Editing a minibinder against a DUF4286 family protein

A phenylalanine on a beta strand, flanked in sequence by a serine and an arginine, marks this site on a DUF4286 family protein from Bacteroidota. All structures and binding outcomes described here were predicted by computer, not measured.

Target sequence: MIIYNVTVKLDAMIATEWLEYMQEIHIPDVMNTGCFSSYRISRLIEDTTEDDSPTYIIQYHCPSMEVFEKYEQNFATELREDVIKRYKDRFVSFRTLMEEISNSEN

Starting binder sequence: GVASSSRLRVILDLGGVFGPEEREMIQRRLSRLVDASSAMEGALEVMRLVYNYMRRRREAGDDVDPAEAFRELIASLDRKIEEARQ

Predicted structure:
């Protein structure tokens, strides 16, 4: 199992609207590609910062690197551009890939 | 490779305020910091510094020289890379 991990830091002022957009539109669009079996969204617990800017993590579960590469080749650019167009310079994010070694359901 | 070596592929997605050269300069430093430290800690630090730069540019308007602010961002990234190598 591959975990596609997206970490997003954004303005506190847009966080509620961004969460609504993510849960109602963007994450469903990502899931509708058929490349991912599930997702999780969490807020990172951090030491207090002066900027009061929250950080969220979205994790998508993908069956293999081959399926993830299909996602990257066919869908990822357009879906990322939708977020960038909507929020422009009010967020920054990074993407990482992880291999799941084990979980409690198996 | 050693058992603790990083295997993460880290890609930074930037908002529209950065030109192509600036994006490459930041991405190159992200890669170096990730190589020098824990990949997740390094990526979080780059993200925080870049976010703060973007916020300063947006909120300060004419009170901030964009070229000087970007040089300060790059210097901060270079300091983090150096600290991570020690």
């Amino acid at each position: 199992m591959i975990i596609y991990n997206v970490t997003v830091k954004l303005d506190a002022m847009i966080a509620t609207e961004w969460l609504e957009y993510m849960q109602e539109i963007h994450i469903p669009d990502v899931m509708n590609t058929g490349c991912f079996s599930s997702y999780r969204i969490s807020r990172l617990i951090e030491d207090t910062t002066e900027d009061d800017s929250p950080t969220y993590i979205i994790q998508y579960h993908c069956p293999s690197m081959e399926v993830f590469e299909k996602y990257e080749q066919n869908f990822a650019t357009e879906l990322r551009e939708d977020v960038i167009k909507r929020y422009k310079d009010r967020f920054v994010s990074f993407r990482t890939l992880m291999e799941e070694i084990s979980n409690s359901e198996n | 490779g050693v058992a603790s070596s990083s295997r993460l592929r880290v890609i930074l997605d930037l908002g529209g305020v950065f030109g192509p050269e600036e994006r490459e300069m930041i991405q190159r430093r992200l890669s170096r910091l990730v190589d020098a430290s824990s990949a997740m800690e390094g990526a979080l630090e780059v993200m925080r510094l870049v976010y703060n730069y973007m916020r300063r540019r947006r909120e300060a308007g004419d009170d901030v020289d964009p070229a000087e602010a970007f040089r300060e961002l790059i210097a901060s990234l270079d300091r983090k890379i150096e600290e991570a190598r020690q």

The 86-residue binder began with its first strand paired to target S93 and R95 through backbone hydrogen bonds. Its second helix laid M40, A43, L44 and M47 against target F94, then continued toward the target loops carrying D11, D51 and D89. Each mutant was made from, and compared with, the best design so far, called the template. Edits always refer to the binder.

The first mutant combined A43G and Y51W, and computed binding went up. In the second helix, the tyrosine had hydrogen-bonded to target D11. The tryptophan instead hydrogen-bonded to target D51 and S53, kept the packing on K9, L10 and D11, and also reached R90, F91 and V92. Glycine 43 all but let go of target F94. The larger ring plausibly filled its space better, though neither edit was tested alone. This mutant became the template.

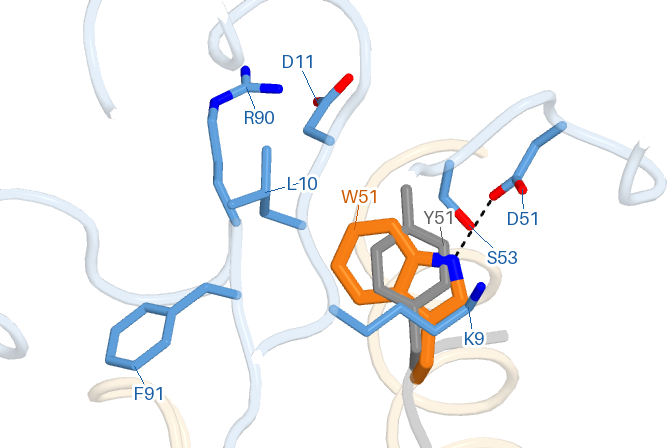
Y51W among target K9, L10, D11, D51, S53, R90 and F91, with the old side chain gray, the new one orange and target residues blue. These views use one predicted model apiece and draw its polar contacts as dashes; only those that persist from model to model count as bonds in the text.

With D13K, M54F and R58S, the modelled interaction got weaker. On the binder strand, D13 had formed salt bridges with target R80 and R95. Lysine kept the backbone pairing but lost those bridges, putting positive charge near arginines, a likely cost. In the helix, F54 lay against target D89 as methionine had, while S58 lost the hydrogen bond to that residue's backbone. The template stayed.

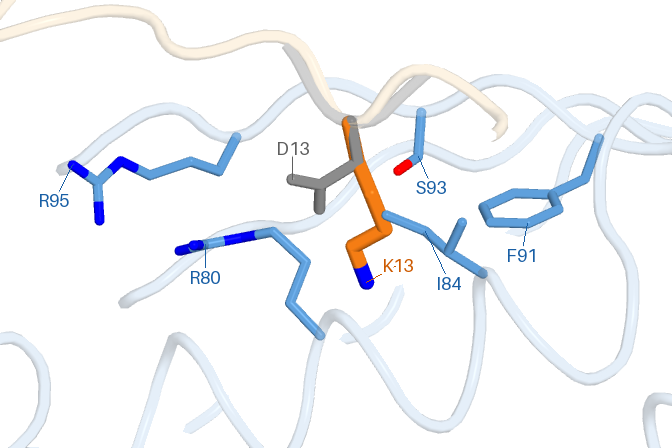
D13K with target R80, I84, F91, S93 and R95.

Computed binding fell sharply for M47Y with M54V. Binder M47 had nestled among target T7, K9, V92 and F94, where a rigid aromatic ring may not fit as a flexible chain does. The mutant could not be placed reliably on the target, so that remained a guess, and both edits were dropped.

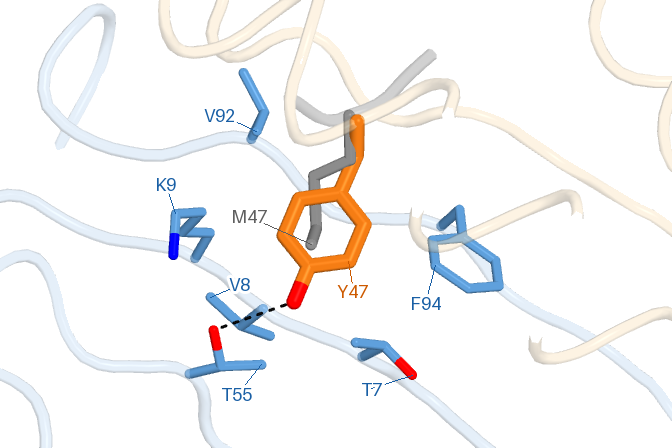
M47Y with target T7, V8, K9, T55, V92 and F94.

G1N and D13Q left the modelled interaction about the same. The binder's first residue made no lasting contact in either form. Q13 gave up aspartate's salt bridges but kept its hydrogen bonds to target S93 and added packing on I84 and F91, apparently an even trade. The template was unchanged.

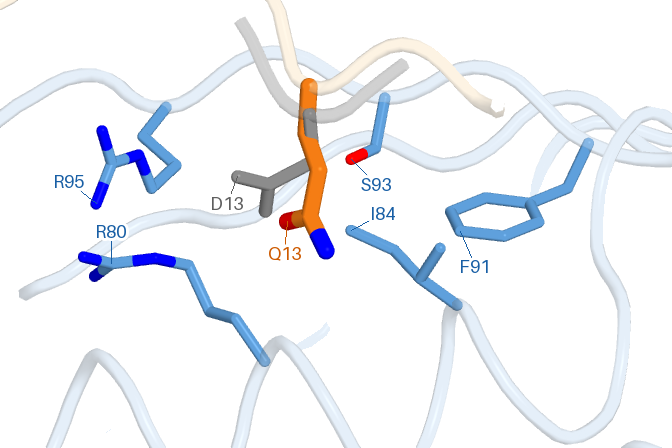
D13Q with target R80, I84, F91, S93 and R95.

The next mutant carried D13E, M54W and R58H, and its modelled interaction was much weaker. E13 retained the salt bridge to target R95 but not to R80. W54 only rested against target D89, and H58 lost its hold there. A bulky ring may suit that polar loop poorly, but the blame could not be assigned to one edit, and none was kept.

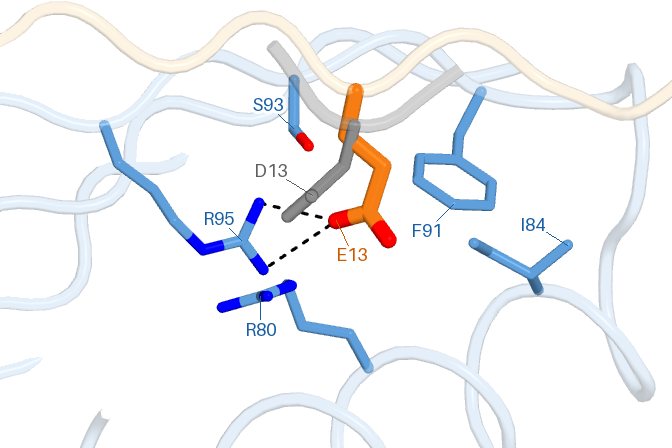
D13E with target R80, I84, F91, S93 and R95.

Computed binding held level after L12M and L44V. The strand methionine touched target V92 as well as F94, and the helix valine still met F94. These hydrophobic swaps seemed tolerated, but they did not displace the template.

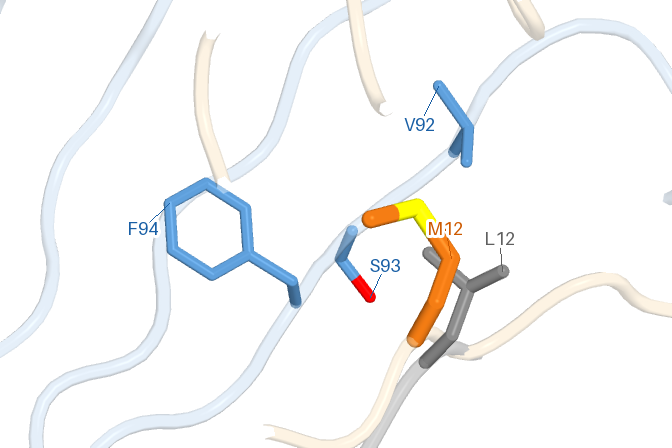
L12M with target V92, S93 and F94.

R9Q with I11F also made no real difference to computed binding. Binder loop residue 9 only grazed the target before and after. F11 packed on target R95 and paired with its backbone just as isoleucine had, so the ring added nothing evident. Neither edit was carried forward.

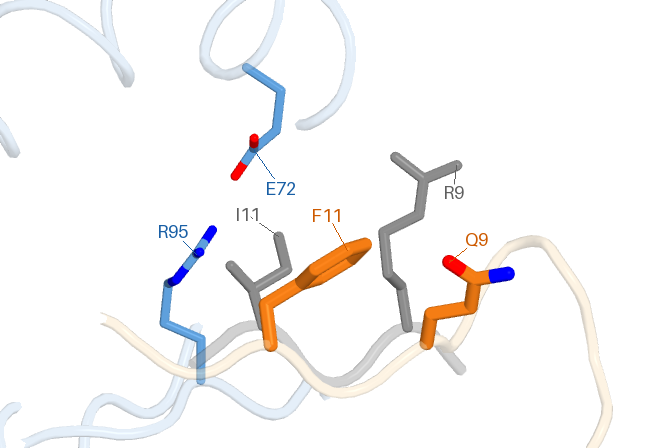
I11F and R9Q with target E72 and R95.

For G16A and R58E, the modelled interaction was essentially unchanged. In the loop after the binder strand, A16 gained a backbone hydrogen bond to target D89. E58 lost the arginine's bond to D89, but also removed a positive charge from beside target R90. Gains and losses may have cancelled, and the template stood.

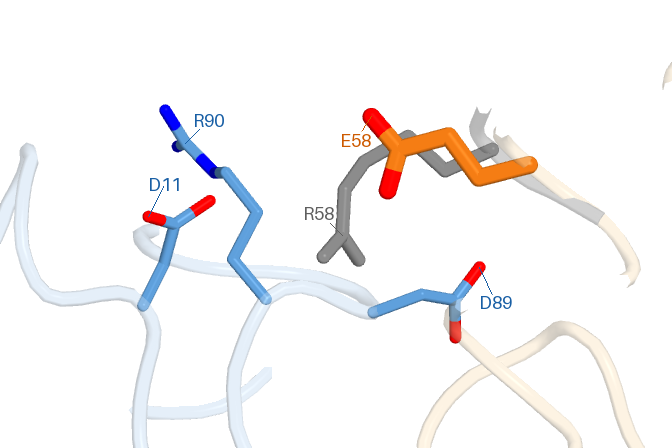
R58E with target D11, D89 and R90.

Combining G16R, M47Q and R58Q left computed binding about where it was. R16 formed a salt bridge with target E81 and packed on I84, while Q58 barely reached D89. Q47 kept most of methionine's packing and hydrogen-bonded to the backbone of target T7 and V92, suggesting that a slim polar chain also fitted there. The new bonds brought no net advantage, and the edits were set aside.

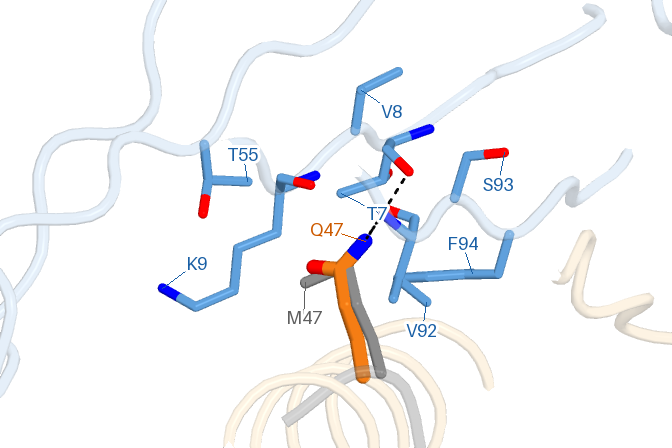
M47Q with target T7, V8, K9, T55, V92, S93 and F94.

I11L, G43V and R55L together made the modelled interaction far weaker. L11 preserved the contacts with target R95. V43 pressed onto target F94, while binder M40 and L44 lost touch with that ring, as though the branched side chain had propped the helix away. L55 also forfeited salt bridges to target E50 and D51. Either change could have hurt, and the mutant was discarded.

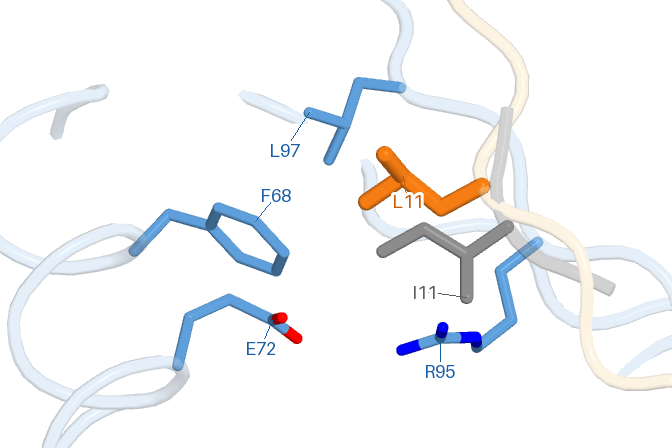
I11L with target F68, E72, R95 and L97.

After L14I, M40H and M47L, computed binding was little changed. Binder I14 packed on target V92, and L47 kept methionine's partners while adding S93. H40 left target F94, as did binder L12 and L44. The added packing may have offset those losses, and the template remained.

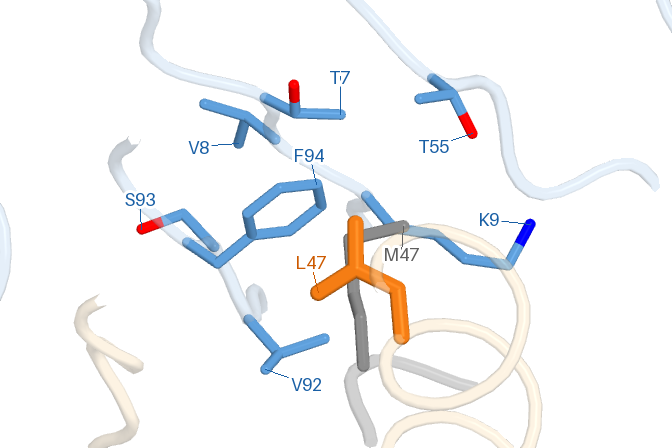
M47L with target T7, V8, K9, T55, V92, S93 and F94.

Computed binding dropped steeply with A39L, W51Y and M54R. The tyrosine regained its hydrogen bond to target D11 but lacked tryptophan's packing on L10, R90, F91 and V92. L39 added contact with target F94 and T96, and R54 hydrogen-bonded to the backbone of D89 and F91. Losing tryptophan's reach was a plausible cause, consistent with the first mutant, though the other edits may have contributed. None was retained.

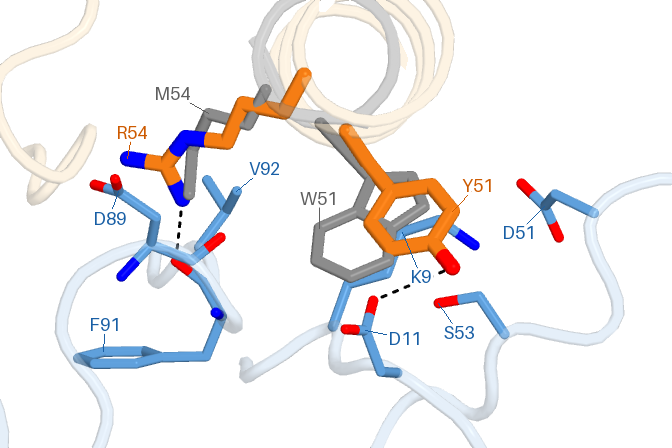
W51Y and M54R with target K9, D11, D51, S53, D89, F91 and V92.

V2F, I11E and G16S came next, and the modelled interaction got stronger. E11 kept the strand pairing and packing with target R95 and added a salt bridge to it, which isoleucine, phenylalanine and leucine could not offer. F2 only brushed target M65, and S16 made no lasting contact. The charge pair was the likeliest explanation, although it was not isolated. All three edits entered the template.

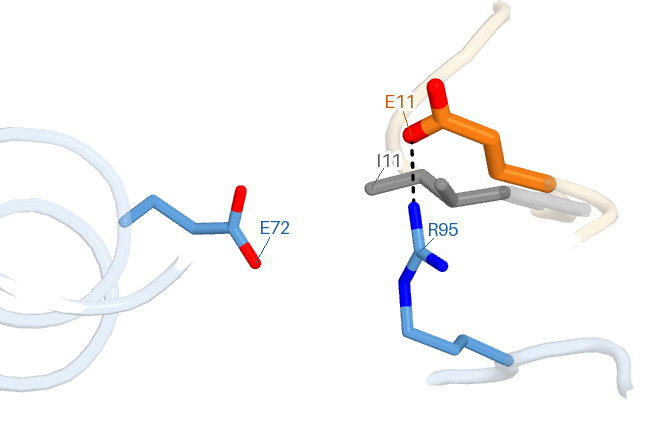
I11E with target E72 and R95.

F2Y, A3L and V10L sent computed binding down. Binder Y2 and L3 lost the faint contacts their predecessors had made. Just before the binder strand, V10 had packed on target F94 and T96, whereas leucine met only F94, and binder L8 came off target L97. This end of the interface may have fitted less closely, despite a new salt bridge from binder R9 to target E69. The template was kept.

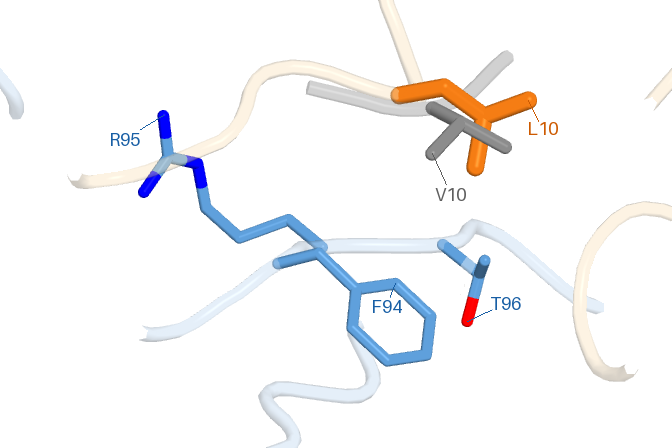
V10L with target F94, R95 and T96.

The mutant with G43E and R58V showed a large fall in computed binding. E43 lay against target F94, the binder shifted, and its M40 and L44 again lost that ring. V58 could not replace arginine's hydrogen bond to the backbone of target D89. The echo of G43V suggested that position 43 had little room for anything beyond glycine or alanine. Both edits were dropped.

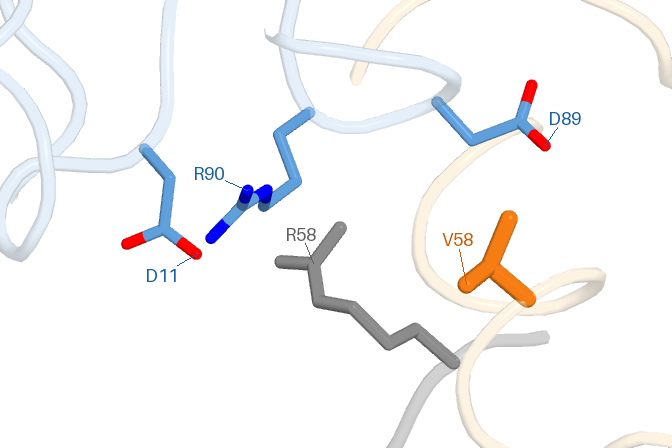
R58V with target D11, D89 and R90.

When D13Q was paired with M54Q, computed binding rose. Q13 traded its salt bridge with target R95 for packing on I84 and F91, and binder E11 gained a bridge to target R80, though it sat near the like-charged E72. Q54 replaced methionine's simple packing with hydrogen bonds to the backbone of target D89 and F91. Since D13Q had earlier been neutral, M54Q probably helped, although the template had changed meanwhile. Arginine had made the same bonds in a much poorer mutant, so those bonds alone guaranteed nothing. This became the template.

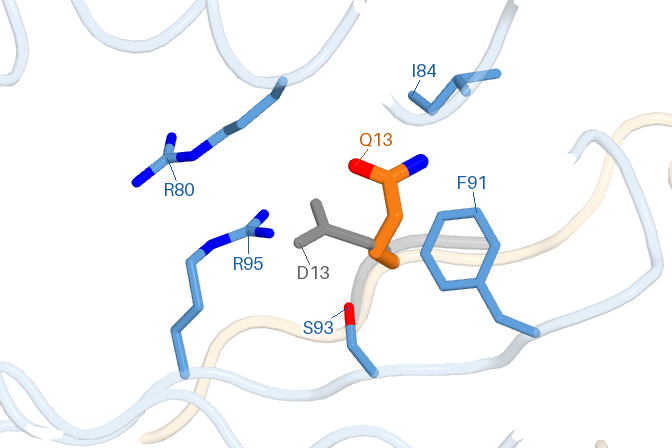
D13Q with target R80, I84, F91, S93 and R95.

A3L with V50A neither strengthened nor weakened the modelled interaction appreciably. Near the binder's N-terminus, L3 found packing on target F68 and E69, while the shorter A50 in the helix nearly lost target V92. One contact may have paid for the other, and the template stayed.

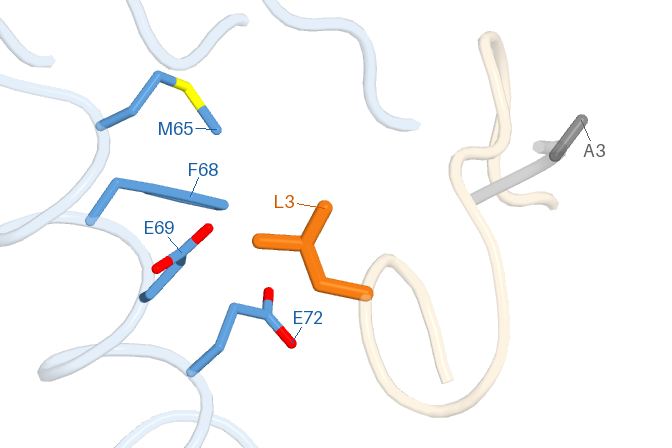
A3L with target M65, F68, E69 and E72, the old binder laid onto the new pose.

The best design overall was therefore the template carrying V2F, I11E, D13Q, G16S, A43G, Y51W and M54Q. Its computed binding was far above that of the start, and its interface was predicted with confidence. In that model, binder F2 packed on target F68, R95, T96 and L97, and binder S16 hydrogen-bonded to target D89.

Final binder sequence: GFASSSRLRVELQLGSVFGPEEREMIQRRLSRLVDASSAMEGGLEVMRLVWNYQRRRREAGDDVDPAEAFRELIASLDRKIEEARQ

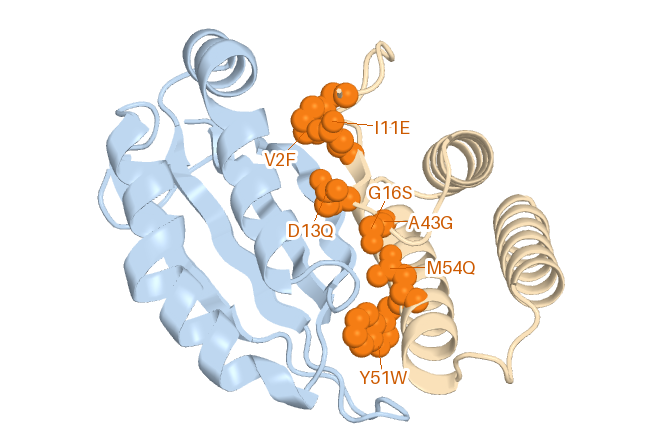
The whole final complex, with the target pale blue, the binder pale orange and side chains that differ from the start shown as orange spheres.

For this target, the predictions favored a binder strand paired with target S93 and R95, with glutamate at position 11 facing R80 and R95 and glutamine at 13 packing on I84 and F91. They favored hydrophobic cover of target F94 from binder positions 10, 40, 44 and 47, with a very small residue at 43 and a non-aromatic chain such as methionine, leucine or glutamine at 47. Further along the helix, they favored tryptophan at 51 reaching from target K9 to V92, glutamine at 54 bonding to the backbone of D89 and F91, and arginine at 55 pairing with D51. Arginine at 58 was retained but appeared replaceable.

The choices to avoid, each seen only alongside other edits, were valine or glutamate at binder position 43, tyrosine at 47, a return to tyrosine at 51, aromatic rings at 54, lysine or glutamate at 13, and leucine at 10 or 55. Extra contacts did not reliably raise computed binding, especially when existing ones were lost in exchange.